# Side-chain requirements of a nanobody interface with ThiS

The nanobody examined here covers a surface of the *Shewanella* sulfur carrier protein ThiS where β-strands, bordered by loops and short helical segments, expose a glutamate beside a phenylalanine and several small hydrophobic residues.

Target sequence: MLSISVNGQSHPIDDGQDLASLVKHHCERDSHIALVLNGEVVPRHRWEHIHLKHNDAVELFAAVAGG

Starting nanobody (VHH): QVQLVESGGALVQPGGSLRLSCAASGFTFSIYSLRWYRQAPGKEREWVANIRTDSGNTTYEDSVKGRFTISRDDARNTVYLQMNSLKPEDTAVYYCAALEVYFDESTLELKVKAHWGQGTQVTVSS

The predicted pose of the binder on its target:
């Protein structure tokens, strides 16, 4: 079983899972989401082309609407 | 505007300890991650550790887990990196970074802007 970190918390993944599918599982909407993988900003158009590896560190940022 | 100034870099012996500091000013509510990176000679800059401003959760690159600790002192607007059990492979210029997250209305996308400090040299050598 492979695992990664999402916002500092452990998260299991399937072999070959990409960033696009991770965002979809983690968020109901993937609009207004920014992603950093292993310290590098990854723009949305690359998410479906990047596959996760064991111990990858992912940070997700969502827009904050004030209150 | 965001400004970051690192300090604390030194020459230390293998097995030694060192604490880096990053004094921050001009922070906005849209800063969501405070981070340390490092760049060894002839290599690309690599991520080392980060702490989220919304949760306080910390994350570390594998090679430093158990040896390095990132922390914040909100009263002093300072981020620290405590480095223990230092190895020659840890030799690098260490950079503090702050990630600003903002909505770009022209593209309708959430974007990330990194703010960088000037760096502080850490050398681990006998």
């Amino acid at each position: 079983m492979l695992s990664i970190s999402v916002n500092g918390q452990s998260h299991p993944i399937d072999d070959g899972q990409d960033l696009a599918s991770l965002v979809k599982h983690h968020c109901e909407r993937d609009s207004h989401i920014a992603l950093v993988l292993n310290g590098e900003v990854v723009p949305r158009h690359r998410w479906e082309h990047i596959h996760l590896k064991h111990n990858d560190a992912v940070e997700l940022f969502a827009a904050v609407a004030g209150g | 505007q965001v400004q970051l100034v690192e300090s604390g870099g030194a020459l230390v012996q293998p097995g030694g300890s060192l604490r880096l500091s990053c004094a921050a000013s001009g922070f906005t509510f849209s800063i969501y991650s405070l981070r340390w990176y490092r760049q060894a000679p002839g290599k690309e800059r690599e991520w080392v550790a980060n702490i989220r401003t919304d949760s306080g959760n910390t994350t570390y690159e594998d090679s430093v887990k158990g040896r390095f600790t990132i922390s914040r002192d909100d009263a002093r607007n300072t981020v620290y990196l405590q480095m223990n059990s230092l190895k020659p492979e840890d030799t690098a210029v260490y950079y503090c970074a702050a990630l600003e997250v903002y909505f770009d209305e022209s593209t309708l996308e959430l974007k990330v802007k990194a703010h960088w400090g000037q760096g502080t040299q850490v050398t681990v050598s006998s």

Residues are numbered sequentially along each chain, without an antibody numbering scheme. Each design makes one or two replacements in the reference, the best nanobody up to that point. Every gain, loss and neutral result described is a computed estimate, as is every structure; none is measured.

## 1. F103W

In CDR3 of the starting nanobody, F103 rests against target H32. Replacing it with tryptophan gives a predicted gain, and this design becomes the reference. W103 keeps the same partner, perhaps covering the histidine more fully with its larger ring. Contacts also appear elsewhere, including one between binder E109 and target R44.

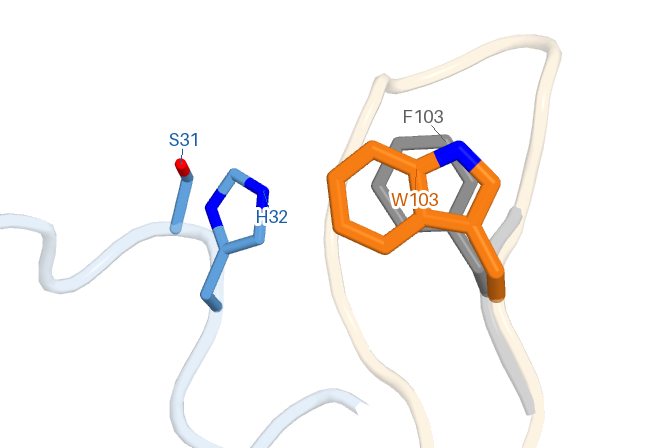
F103W beside target S31 and H32, with the old side chain gray, the new one orange and target residues blue. Each close-up shows one of several predicted models, with close polar atoms joined by dashes; the text goes by what most predictions agree on, which may be fewer bonds.

## 2. L110T

CDR3 residue L110 touches target H32, I33, A34, F61 and A62, and its backbone hydrogen-bonds to that of target S31. With threonine here the ranking is essentially unchanged, so the reference stands. T110 adds a hydrogen bond to the backbone of target H32 but leaves target F61, a plausibly even trade of hydrophobic for polar contact.

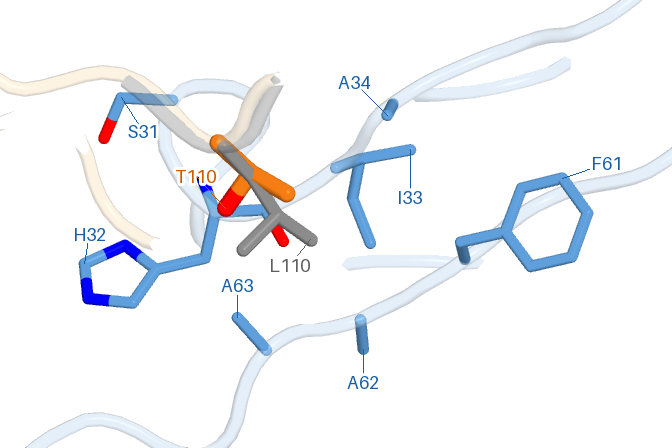
L110T among target S31 to A34 and F61 to A63.

## 3. L99F

L99, also in CDR3, lies against target F61. The phenylalanine design ranks better and is carried forward. F99 contacts target V36 instead, suggesting that the larger side chain fits a neighboring part of the hydrophobic strand surface.

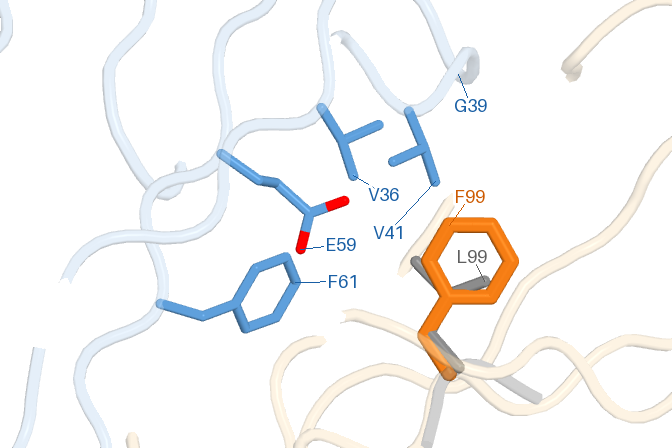
L99F with target V36, V41 and F61.

## 4. E109F

Phenylalanine replaces CDR3 residue E109, which forms a salt bridge with target R44. The predicted loss is large. No reliable pose emerges, so removal of the charge pair is a reasonable explanation that the contacts cannot confirm.

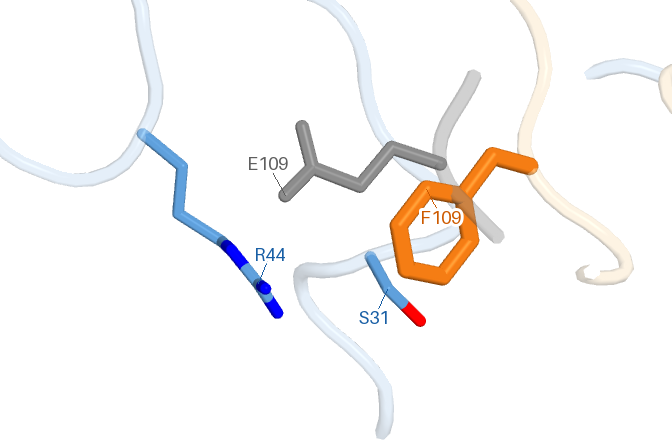
E109F laid onto the earlier design's pose, near target S31 and R44.

## 5. R52Y

From CDR2, R52 forms a salt bridge with target E59, hydrogen-bonds to target N7 and the L60 backbone, and leans on target F61. Tyrosine makes a poorer predicted binder. Y52 touches target N7, G8 and E59 but reproduces none of the polar bonds, and binder S33 and N57 lose hydrogen bonds too. Bulk apparently cannot substitute for arginine's charge and multiple donors.

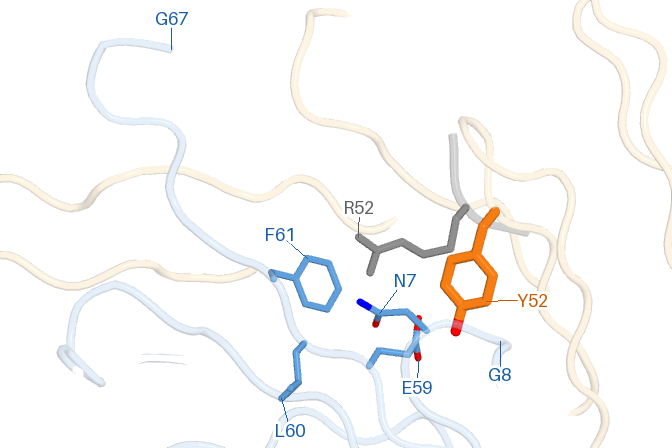
R52Y with target N7, G8, E59, L60 and F61.

## 6. N50A

N50 of CDR2 hydrogen-bonds to target E59. Shortening it to alanine is roughly neutral in the ranking, and the replacement is not kept. A50 has no persistent target contact, but the pose shifts, pairing binder Y37 with target E59 and binder E44 with target K53. These new interactions may offset the lost ones.

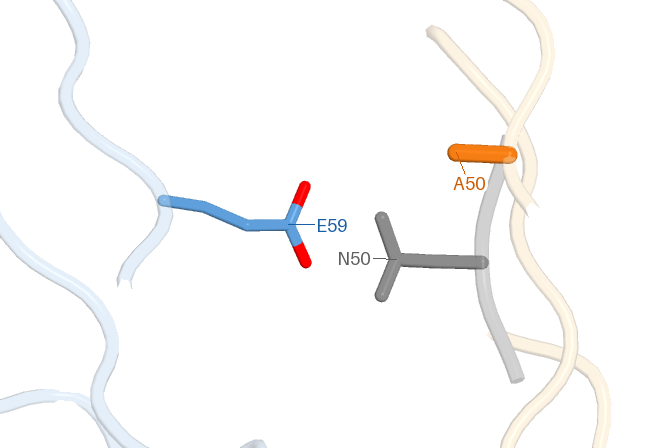
N50A and target E59.

## 7. R35I/K111V

R35 in CDR1 makes another salt bridge to target E59, whereas K111 in CDR3 only grazes target A34. Together, the replacements rank far worse. In a shifted pose, I35 touches target E59 without balancing its charge, V111 makes no lasting contact, and framework W47 parts from target N38 and G39. The effects of the two replacements cannot be separated.

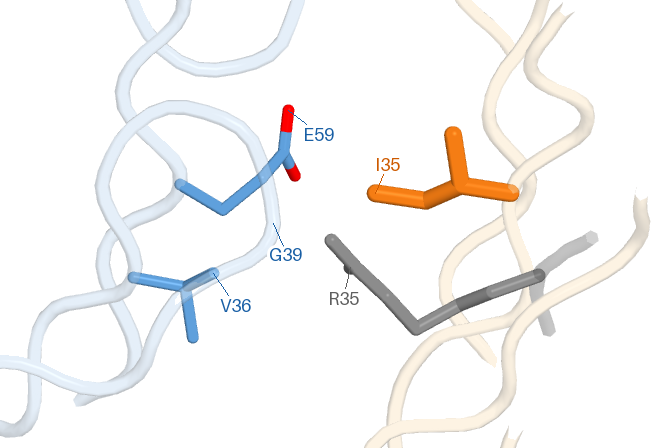
R35I with target V36, G39 and E59.

## 8. D54T

D54 sits in CDR2 without a consistent target partner. Threonine here is predicted to destabilize the complex severely, and the nanobody cannot be placed with confidence. The contacts do not explain this; a role for aspartate in shaping the loop is one possibility.

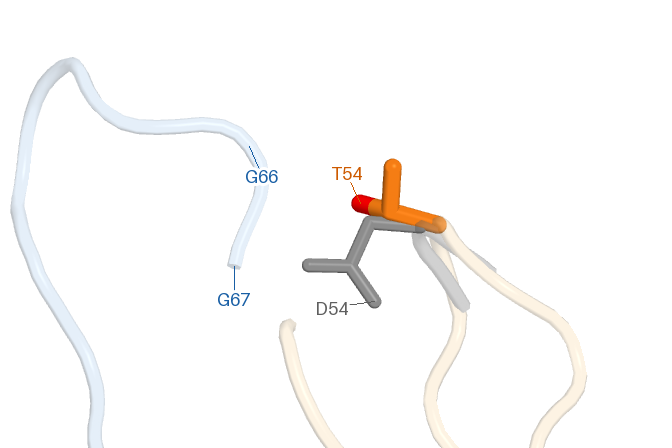
D54T laid onto the earlier design's pose, with target G66 and G67.

## 9. R35E

This replacement reverses the charge of binder R35, a salt-bridge partner of target E59. A large predicted loss follows. E35 lies close to that same glutamate, so repulsion probably contributes, and binder W47 again loses its hold on target N38 and G39.

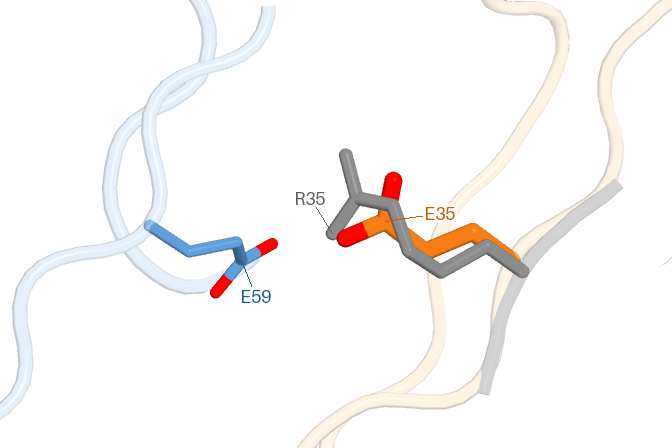
R35E beside target E59, with the old binder laid onto the new pose.

## 10. V112Y

CDR3 residue V112 sits against target V41 and F61. The tyrosine design is a much poorer predicted binder and yields no dependable pose. A site suited to valine may lack room for a phenol ring, although this remains conjecture.

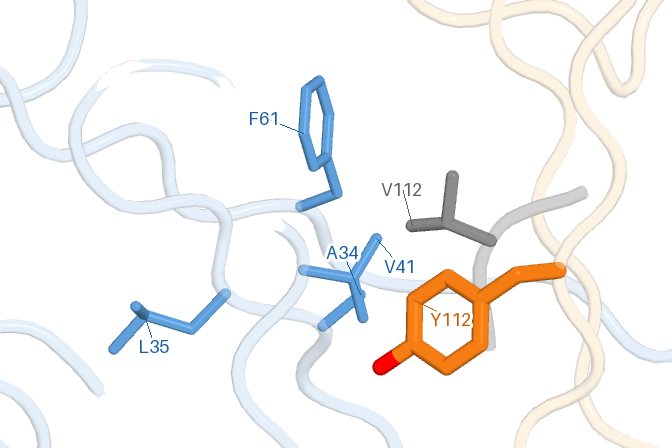
V112Y with target A34, L35, V41 and F61.

## 11. Y32G/L110T

Y32 in CDR1 contacts target F61, while binder L110 now lies along target H32, I33, A34, A62 and A63. The double replacement is predicted to stabilize the complex and becomes the reference. G32 scarcely reaches target F61, and T110 again hydrogen-bonds to the backbone of target H32. Target E59 gains a hydrogen bond from binder T59 while losing its bonds to binder S33, R35 and N50. Because L110T alone is neutral on an earlier reference, the glycine or the combination may be responsible, but Y32G is not tested by itself.

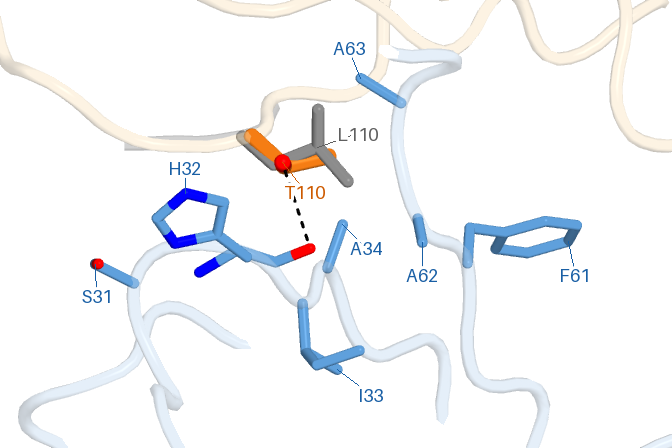
L110T with target S31, H32, I33, A62 and A63.

## 12. W103Q

Glutamine takes the place of binder W103, which covers target H32. The design ranks worse. Q103 only brushes target H32 and A63, and the backbone hydrogen bond between binder T110 and target S31 disappears. Taken with design 1, this suggests that a broad aromatic face suits the histidine.

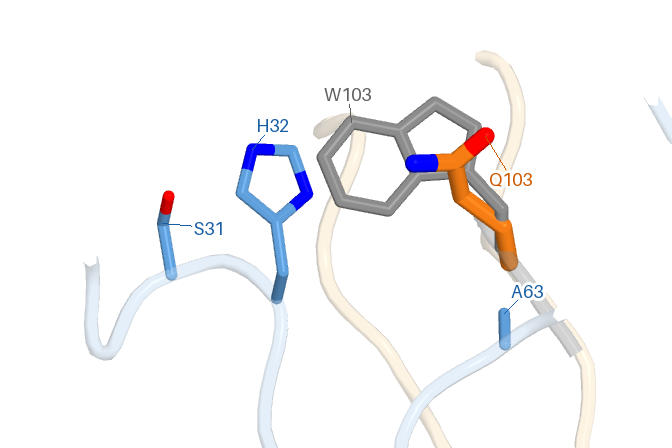
W103Q with target S31, H32 and A63.

## 13. R35P

In the current reference, binder R35 has only marginal contact with target V36, G39, E59 and F61. Proline brings a predicted loss. P35 has no stable target partner, and binder W47 separates from target N38 and G39, as in both earlier designs altering this position. Arginine may therefore support the neighboring framework contacts even without its salt bridge.

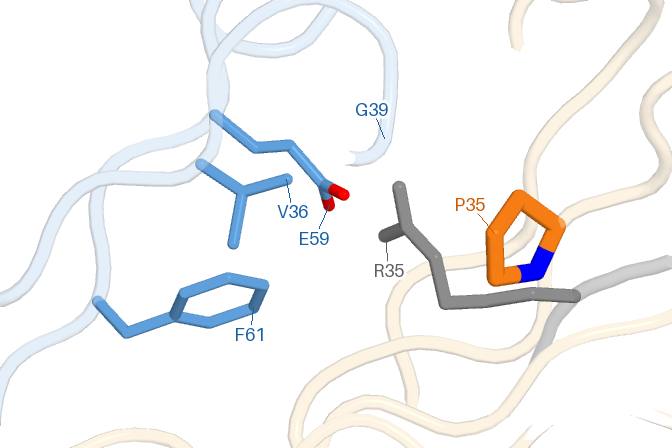
R35P with target V36, G39, E59 and F61.

## 14. R52H/T110S

Binder R52 engages target N7, E59, L60 and F61, and binder T110 contacts target S31 to I33, A62 and A63. Replacing both gives a far poorer predicted binder. H52 hydrogen-bonds to the backbone of target G8 but forms no salt bridge. S110 preserves threonine's hydrogen bonds yet, lacking its methyl group, no longer packs against target A62 and A63. Either deficit could contribute.

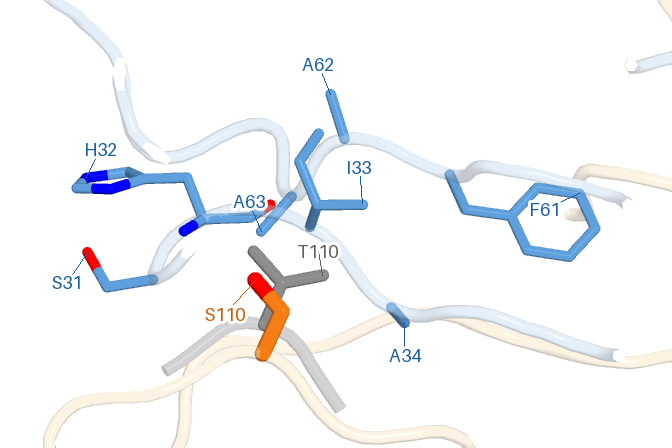
T110S with target S31, H32, I33, A62 and A63.

## 15. V101Y/T110H

In CDR3, V101 touches target F61 and A63, and T110 fits between target H32 and A63. This pair of replacements ranks far worse, with no trustworthy arrangement of the complex. The larger rings may crowd the interface, but neither can be blamed individually.

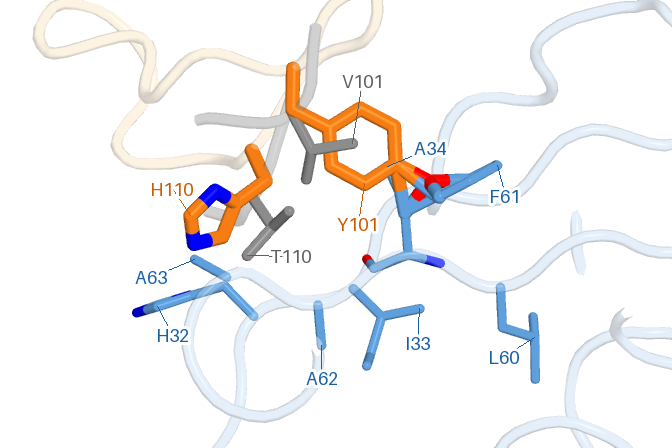
V101Y/T110H with target H32 to A34 and L60 to A63.

## 16. S33K

S33 of CDR1 lies against target F61. Lysine is predicted to destabilize the complex greatly. Although K33 forms a salt bridge with target E59, the pose shifts, binder R52 loses its hydrogen bond to target N7, and binder W47 leaves target N38 and G39. Accommodating the long side chain seems to cost more than the charge pair returns.

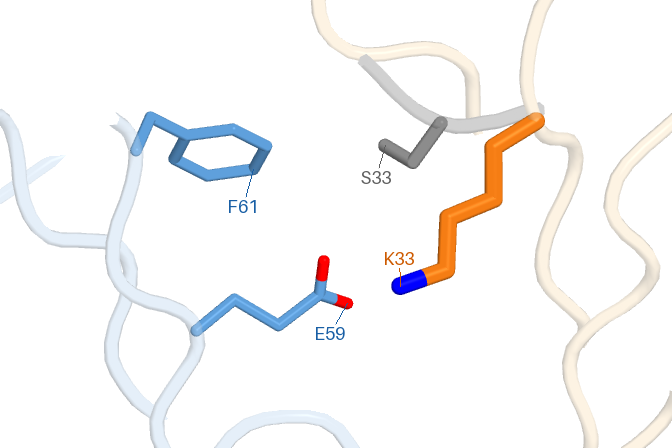
S33K with target E59 and F61.

## 17. Y102F

CDR3 residue Y102 makes only glancing contact with target A63. Removing its hydroxyl leaves the ranking about level, and the reference is retained. F102 is equally peripheral, which suggests that the hydroxyl contributes little.

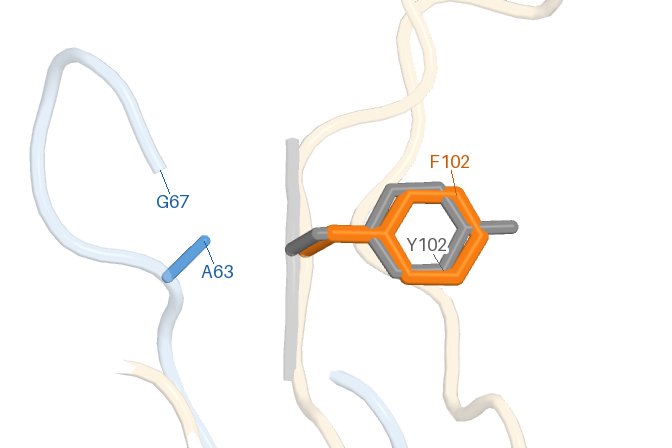
Y102F with target A63 and G67.

## 18. R52Q

Glutamine replaces binder R52 amid its contacts with target N7, E59, L60 and F61. The result is a large predicted loss. Q52 touches target N7 and hydrogen-bonds to target E59, but arginine's other interactions are gone. Binder R35 and N50 renew their bonds to target E59 without rescuing the design, so position 52 probably needs both reach and charge.

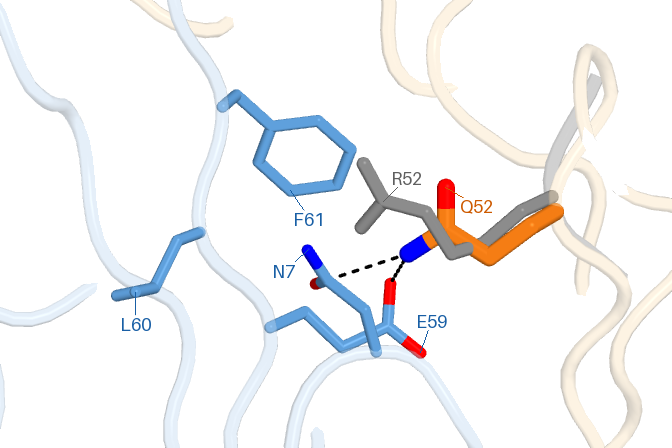
R52Q with target N7, E59, L60 and F61.

## 19. T110L/K111G

Leucine returns in place of binder T110, which hydrogen-bonds to the backbones of target S31 and H32, and glycine replaces binder K111, which skims target A34. The design ranks far worse. L110 makes wider hydrophobic contact but neither hydrogen bond, and G111 has no sustained target contact. Since leucine and threonine rank alike in design 2, a loop loosened by glycine is a plausible cause, though K111G is not isolated.

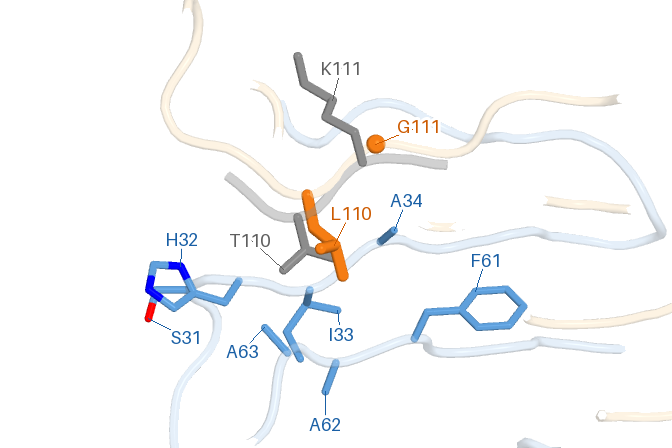
T110L/K111G with target S31 to A34 and F61 to A63.

## The preferred design and what ThiS asks of a binder

Design 11, carrying Y32G/L99F/F103W/L110T relative to the start, is the best of the series. It ranks far better than the starting nanobody, and its interface is predicted with moderate confidence.

Final sequence: QVQLVESGGALVQPGGSLRLSCAASGFTFSIGSLRWYRQAPGKEREWVANIRTDSGNTTYEDSVKGRFTISRDDARNTVYLQMNSLKPEDTAVYYCAAFEVYWDESTLETKVKAHWGQGTQVTVSS

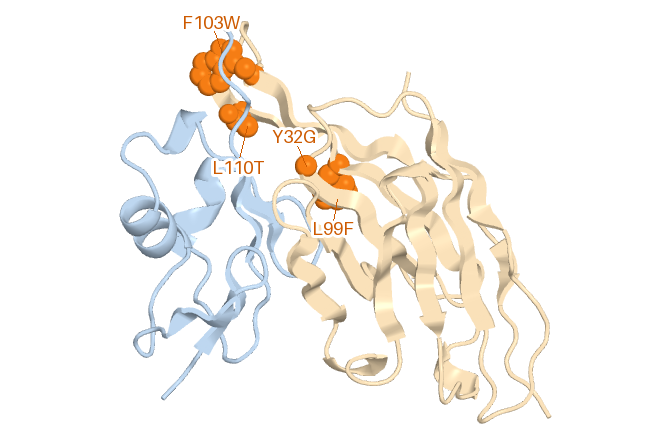
The whole final complex, with ThiS pale blue, the nanobody pale orange and side chains that differ from the start as orange spheres.

On the polar part of the site, the predictions favor arginine at binder position 52, where one side chain links target N7, E59, L60 and F61, assisted by hydrogen bonds from binder N57 and T59. They also favor keeping binder R35, a small residue at 33, and E109 opposite target R44. Framework Y37 and W47 cover the target loop around G39, and the W47 contact recedes in several poorer designs.

In CDR3, the predictions favor aromatic side chains at 99 and 103, with phenylalanine against target V36 and tryptophan against target H32. Compact valines at 101 and 112 cover target F61, A63 and V41. Position 110 accepts leucine or threonine, the latter bonding to the target backbone and accompanying binder G32 in the best design. N50A and Y102F are tolerated without predicted benefit.

The predictions argue against a negative charge facing target E59, a lysine at binder position 33, and a bulky ring at 112 or at 101 and 110 together. They also caution against treating residues with little target contact as free to change: D54T ranks far worse, as do both paired designs that replace binder K111.